Nanobody design against a Cupin 2 conserved barrel domain protein

The starting design is a 118-residue nanobody (VHH) that sits against the strands, loops and one helix of its target, a Cupin 2 conserved barrel domain protein. All structures and binding outcomes here are computed, not measured.

Target sequence: MEREEFTQILAREGFKEVVTVTREPDGFLDAHTHPFEAKALILRGELQIKTGSAEQTYQAGQVFHLFADEPHSETYGPEGVAYLVGRK

Starting nanobody: QVQLQESGGGLVQAGGSLRLSCAGSGRDSRLKRAAWFRQAPGKEREFVSSINVELGFAVYRDSVKGRFTIARDNAANAVYLQMNSLKPEDTAVYYCAALTVASTDTYWGQGTQVTVSS

Modelled complex:
Amino acid sequence: MEREEFTQILAREGFKEVVTVTREPDGFLDAHTHPFEAKALILRGELQIKTGSAEQTYQAGQVFHLFADEPHSETYGPEGVAYLVGRK
Amino acid sequence: QVQLQESGGGLVQAGGSLRLSCAGSGRDSRLKRAAWFRQAPGKEREFVSSINVELGFAVYRDSVKGRFTIARDNAANAVYLQMNSLKPEDTAVYYCAALTVASTDTYWGQGTQVTVSS
């Protein structure tokens, strides 16, 4: 998915906070929650998200989604990750 | 064109059970991820459980682990929340939220009331 198309989706769905996030190579963020729904486009690198027993890896051009307060953990690839995220 | 229809709410005594359903209908309505939220009067809406419909793996808020079970039914294009050992604190309007295979949009149901009396 291209950045412009993704930005239009975020606007249409009412994601008013939009930021770019960058994470360090081989980093890990243990299981946590946040009070906002997140939808994000991977710009470069790799992100693995684990929700319960389910794991999914996302690379540039792919979109991930998390419900508000959904427990998850994050693992970043060997070159880290950058993503554009909408939060609401 | 996707619609989520919730059902199964009602009044039950503490210790009882209810099963909520959330069915997706419409063109391209195949569910990919789904969640249940709840909102008690005067409180913020809170996450209850989610499921990866394709893989069947589930996540729960701590306060419902061991009492609630989320499950999928691919033939019915639905997810269910089996609620056992219900407590008065579980009283809320329960909402279904879902993403479909065909879209990145999040769809929400209208909610179903669950009331647990002591």

Residues are numbered sequentially along each chain, not by an antibody scheme. In the starting model, target F67 lies among binder R33 and A35 of CDR1, framework F37, and A97 and L99 of CDR3. Nearby, target E70 forms a salt bridge with binder R33 and a hydrogen bond with binder S50. Binder F47, F57 and V59 cover the region around target T51, A54 and P71, while CDR3 positions 104 to 106 reach target R12, E13, E37 and K39.

Each design is compared with the baseline, meaning the best design so far, which at first is the starting nanobody. All swaps are in the binder.

1. Problem: What does S50P/D105N, in CDR2 and CDR3, do to binding? Solution: The design is predicted to bind more weakly. It has no reliable modelled pose, so only the old contacts can guide us. Proline lacks the hydroxyl that serine offers target E70, and neutral asparagine cannot keep the salt bridge to target R12. Either loss could matter.

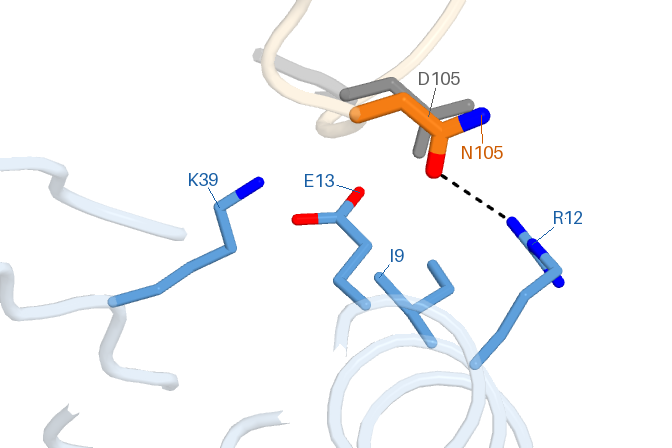
D105N is shown near target R12, E13 and K39, with the old side chain gray, the new one orange and target residues blue. Only one of the repeated predictions is pictured each time, with dashes for its possible hydrogen bonds; the text goes by what most predictions agree on, which may be fewer bonds.

2. Problem: How does the nanobody fare with A34Y/L99F, which puts rings in CDR1 and CDR3? Solution: Predicted binding is much weaker. In the baseline, binder A34 only grazes target F67, while binder L99 rests against target H65 and F67. The larger side chains may crowd this area, but the new design cannot be placed with confidence, and their effects cannot be separated.

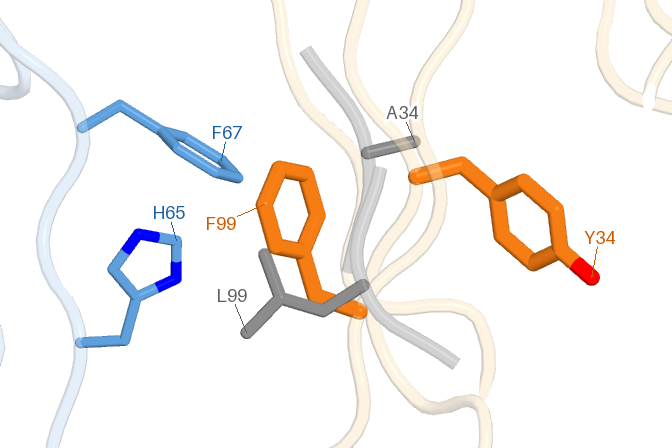
A34Y/L99F is shown with target H65 and F67.

3. Problem: What happens when R33D reverses a charge in CDR1? Solution: This swap is predicted to weaken binding. The arginine hydrogen-bonds to both the backbone and side chain of target H65, lies against target F67 and pairs with target E70. No dependable pose emerges for aspartate, but it is probably too short for that network, and its charge would oppose the glutamate.

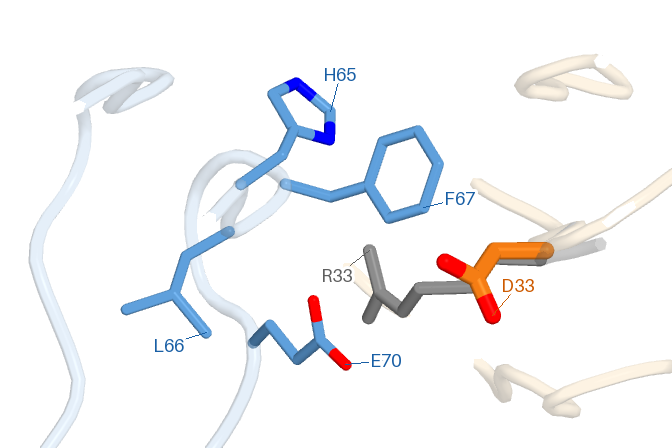
R33D appears beside target H65, L66, F67 and E70.

4. Problem: What is the effect of A35N/N52S, in CDR1 and CDR2? Solution: The nanobody is expected to bind much more weakly. Binder A35 touches the ring of target F67, whereas binder N52 hardly reaches target A54. A larger, polar residue beside the ring is a plausible cause, though the swaps come together and the new contacts are uncertain.

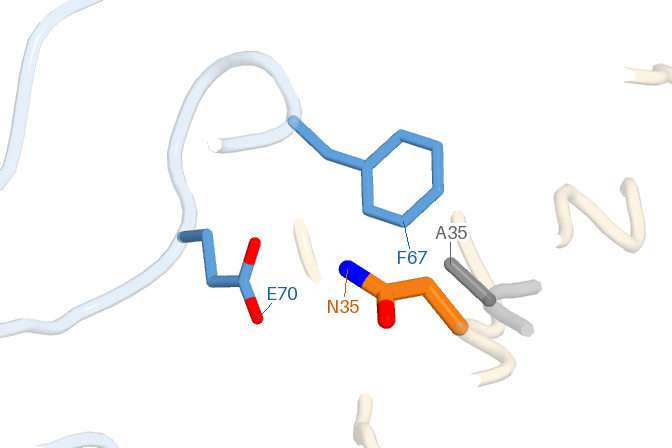
A35N is drawn with target F67 and E70.

5. Problem: How does S50R/L99V compare with the baseline? Solution: It is predicted to bind far more weakly. Arginine might seem a natural partner for target E70, but the small serine already reaches that residue, and a long side chain may not fit. Valine also shortens the side chain facing target H65 and F67. Without a trustworthy pose, both explanations remain tentative.

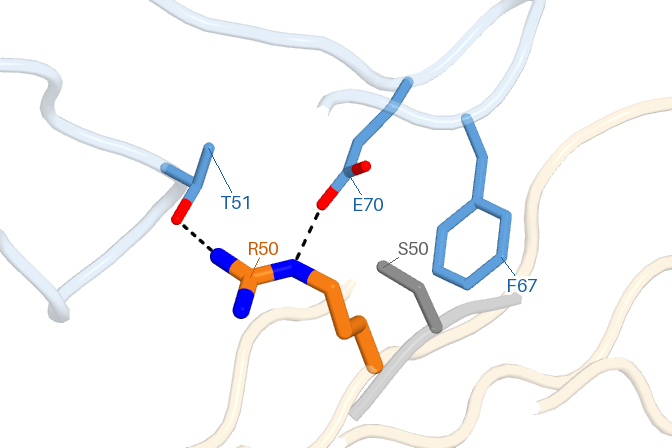
S50R is shown among target T51, F67 and E70.

6. Problem: What follows from A35L/L55P, in CDR1 and CDR2? Solution: Much weaker binding is predicted, and the model finds no convincing placement. Leucine is nonpolar like target F67, but may need more room than the alanine occupies. Binder L55 makes only glancing contact with target A54, so any harm from proline might come from reshaping CDR2.

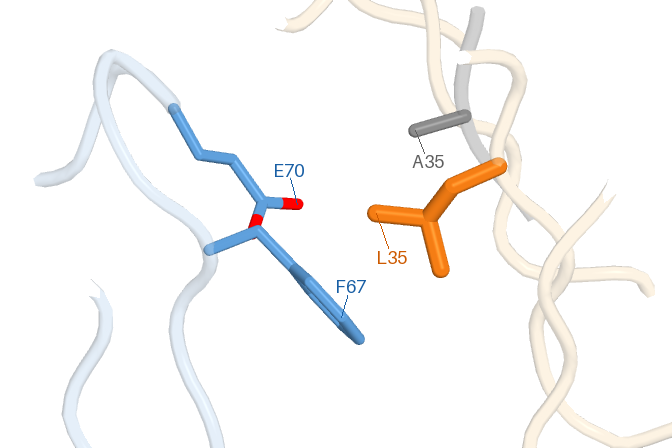
A35L appears with target F67 and E70.

7. Problem: What does adding a hydroxyl through F57Y do in CDR2? Solution: Predicted binding is about the same, and the starting design remains the baseline. Phenylalanine lies against target loop residues S53 and A54, while tyrosine keeps the A54 contact. The hydroxyl gains no hydrogen bond to the target, which may be why it brings no clear benefit.

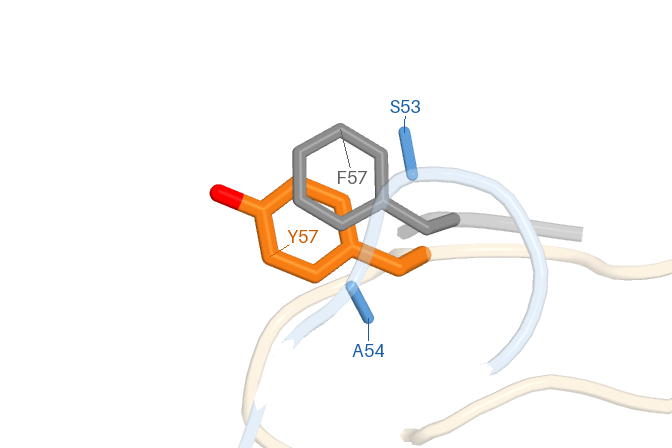
F57Y is shown beside target S53 and A54.

8. Problem: How does the CDR3 pair L99I/T104Y fare? Solution: This design is predicted to bind more tightly and becomes the baseline. Binder Y104 keeps the backbone hydrogen bond to target K39 and adds contacts with target M1 and V63. Binder I99 stays against target H65 but no longer meets target F67. Covering more nonpolar surface from position 104 could explain the gain, although neither swap is tested alone.

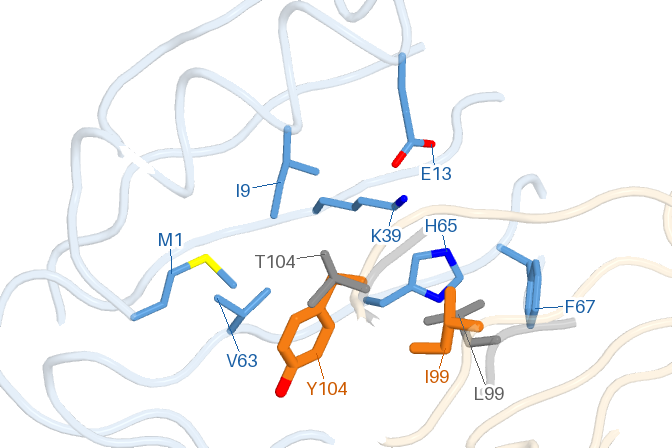
L99I/T104Y is drawn with target residues including M1, K39, V63, H65 and F67.

9. Problem: What does R33S/I99Y do to this baseline? Solution: The design is expected to bind much more weakly. Both original residues contact target H65. Serine cannot replace the arginine's salt bridge to target E70, and tyrosine may be too bulky beside the histidine. These are inferences from the baseline, since the new pose is unreliable.

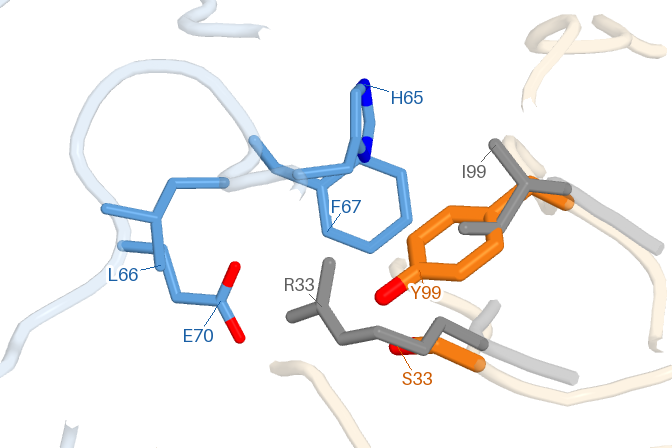
R33S/I99Y appears near target H65, L66, F67 and E70.

10. Problem: What happens with A35R alone, in CDR1? Solution: Binding is predicted to be far weaker. The design yields no credible pose of its own, but the swap puts a long, charged side chain where a methyl group meets target F67. Crowding probably outweighs any attraction to nearby target E70.

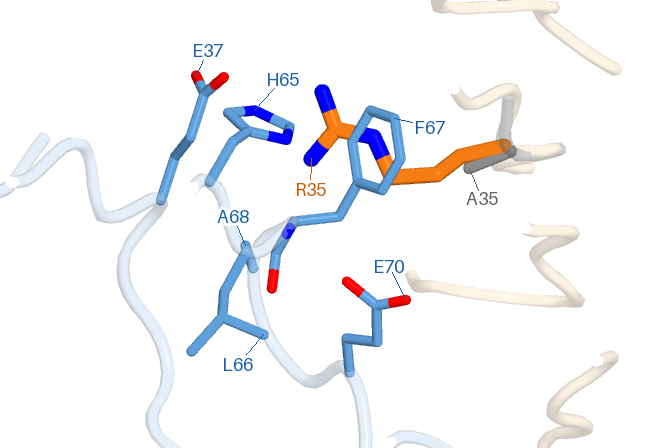
A35R is laid onto the earlier design's pose, among target residues including E37, H65, F67 and E70.

11. Problem: What is the effect of F57A/D105R, in CDR2 and CDR3? Solution: The nanobody is predicted to bind much more tightly, and both swaps enter the baseline. Binder D105 has a salt bridge to target R12 but also sits close to the like charge of target E13. Arginine gives up the bridge and removes that repulsion while still touching E13. Binder A57 contacts target S53 and A54 even without a ring. Charge relief is a plausible reason for the gain, but the credit belongs to the pair.

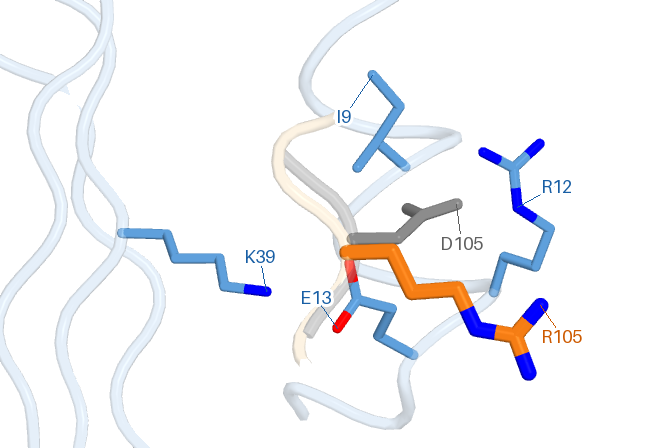
D105R is shown with target I9, R12, E13 and K39.

12. Problem: How does CDR3 respond to I99F/T106F? Solution: Much weaker binding is predicted, with no well-defined pose. In the baseline, binder T106 hydrogen-bonds to target E37 and K39 and makes a backbone hydrogen bond with target E13. Phenylalanine has no hydroxyl to offer this charged patch. The other new ring may also fit poorly where binder I99 meets target H65.

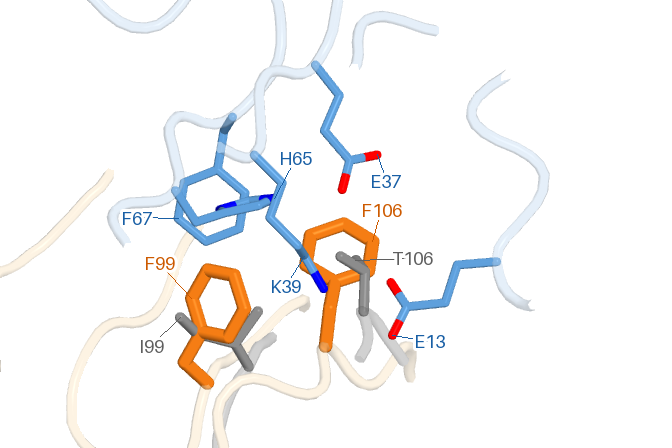
I99F/T106F is drawn with target E13, E37, K39, H65 and F67.

13. Problem: What does the single CDR1 swap A34F do? Solution: The design is predicted to bind far more weakly. Like alanine, the phenylalanine only brushes target F67. Elsewhere, binder A97 loses contact with target F67, and binder N52 with target A54. The added bulk seems to disturb the surrounding binding surface without supplying a useful contact itself.

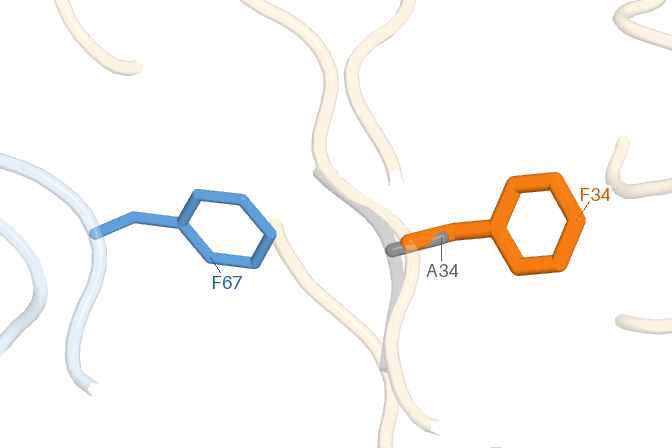
A34F appears beside target F67.

14. Problem: How does S50N/I99L, which restores the original leucine, compare with the baseline? Solution: Computed binding is much weaker. Binder N50 still hydrogen-bonds to target E70, and binder L99 regains target F67. Binder T106 gains a hydrogen bond to target H65 but fits less closely against target E37, and binder F47 loses its contact with target E70. These mixed changes do not readily explain so large a drop.

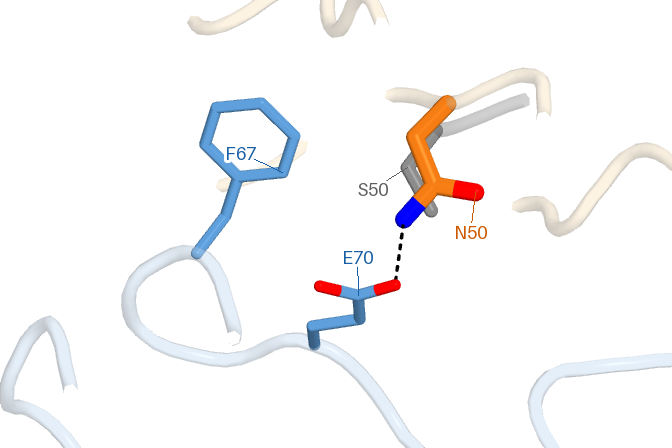
S50N is shown with target F67 and E70.

15. Problem: What comes of shortening a CDR3 side chain with I99V? Solution: The design is predicted to bind about as tightly, so the baseline keeps isoleucine. Both side chains branch close to the backbone, and both rest on target H65. The extra carbon of isoleucine appears to add little.

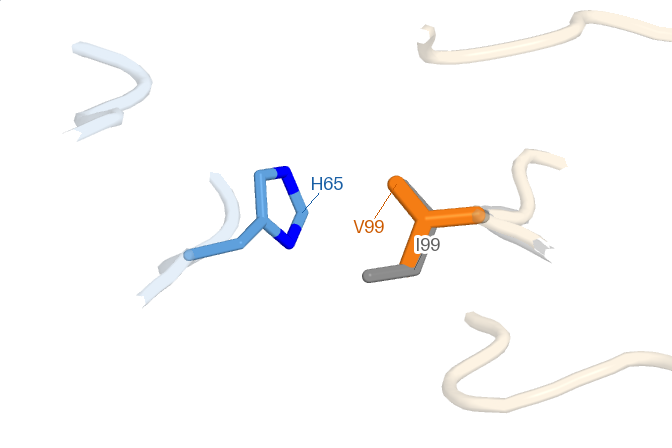
I99V is drawn beside target H65.

16. Problem: What happens when Y104L replaces a CDR3 ring with a branched chain? Solution: Tighter binding is predicted, and this design becomes the baseline. Leucine retains the contacts with target M1 and V63 and the backbone hydrogen bond to target K39, and it also reaches target F6. As the only swap, it accounts for the gain, probably by matching this nonpolar patch more closely than tyrosine does.

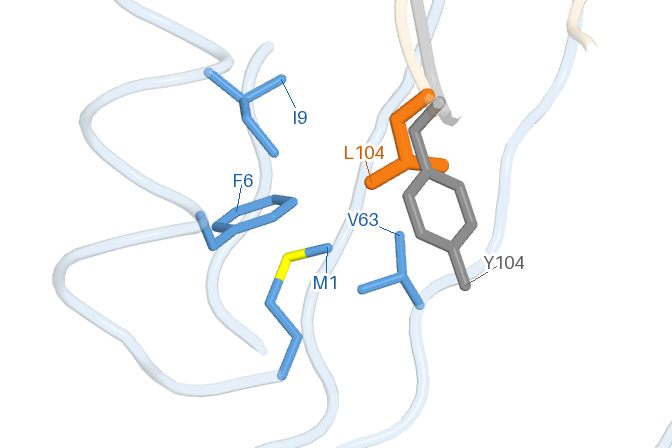
Y104L appears among target M1, F6, I9 and V63.

17. Problem: What does R33D/I99F do in this setting? Solution: The nanobody is predicted to bind much more weakly. Binder D33 still touches target F67, but the hydrogen bonds from this position to target H65 and the salt bridge to target E70 are gone. Binder S50 also loses contact with target F67. Binder F99 meets target K39 as well as H65, and binder T106 gains a hydrogen bond to that histidine, but these additions apparently cannot compensate.

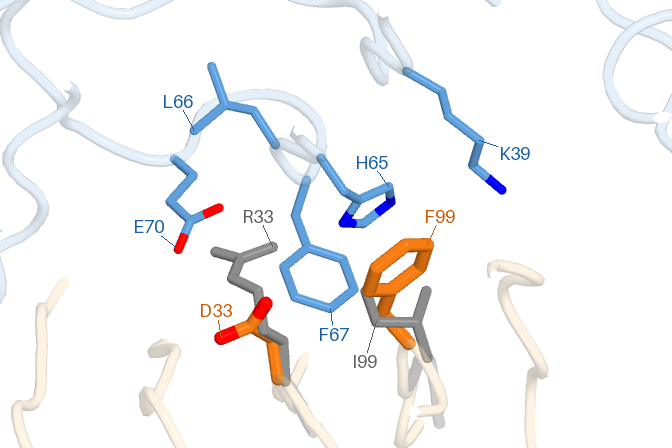
R33D/I99F is shown with target K39, H65, L66, F67 and E70.

18. Problem: How does A35I, a nonpolar swap in CDR1, fare? Solution: Far weaker binding is predicted. Isoleucine itself still contacts target F67, but binder F37 and S50 lose touch with that ring, and binder F47 with target E70. The larger side chain probably holds the target away from its neighbours, an explanation that also fits asparagine, leucine and arginine at this position.

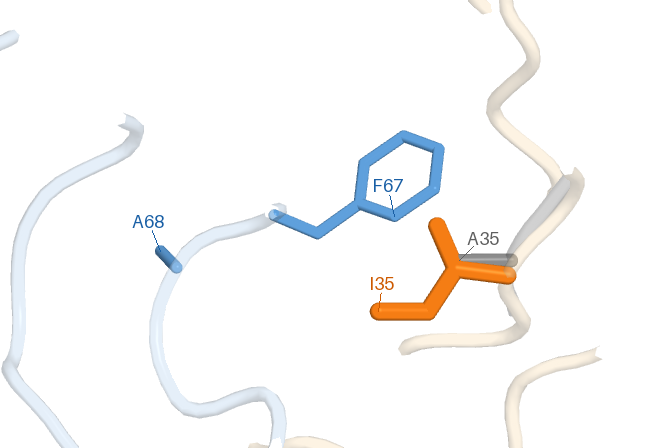
A35I is drawn beside target F67 and A68.

The best design overall is design 16, which carries F57A/L99I/T104L/D105R relative to the start. It is predicted to bind much more tightly than the starting nanobody, and its interface is modelled with confidence.

Final nanobody: QVQLQESGGGLVQAGGSLRLSCAGSGRDSRLKRAAWFRQAPGKEREFVSSINVELGAAVYRDSVKGRFTIARDNAANAVYLQMNSLKPEDTAVYYCAAITVASLRTYWGQGTQVTVSS

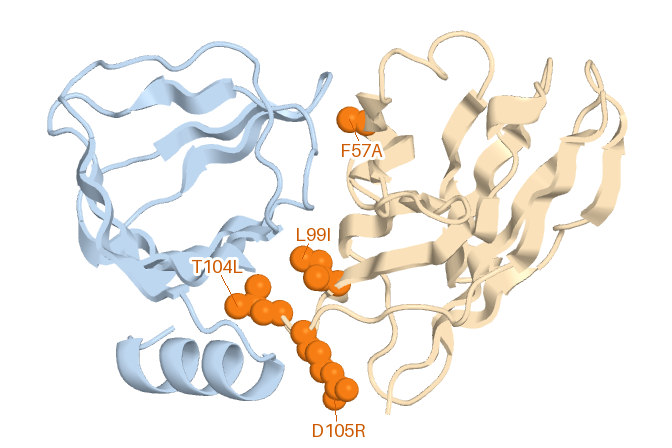
The whole final complex is shown with the target pale blue, the binder pale orange and the side chains that differ from the start as orange spheres.

What does this target want from a binder? The predictions favor preserving the fit around target H65, F67 and E70. Binder R33 engages this whole patch, and its length and positive charge both appear useful. Alanine is favored at binder positions 34 and 35, apparently letting binder F37 and A97 close around target F67 while binder F47 lies along the same loop. Serine is the safest choice at binder position 50, although its replacements occur only alongside other swaps.

In CDR3, the predictions favor isoleucine or valine at 99 against target H65, leucine at 104 against target M1, F6 and V63, and threonine at 106 for hydrogen bonds to target E37 and K39. They also favor binder R105 beside target E13 together with binder A57, where a ring appears unnecessary.

The predictions argue against enlarging binder positions 34 and 35 or putting a negative charge at 33. On evidence from paired swaps only, they also discourage aromatic rings at binder positions 99 and 106 and an acidic side chain next to target E13.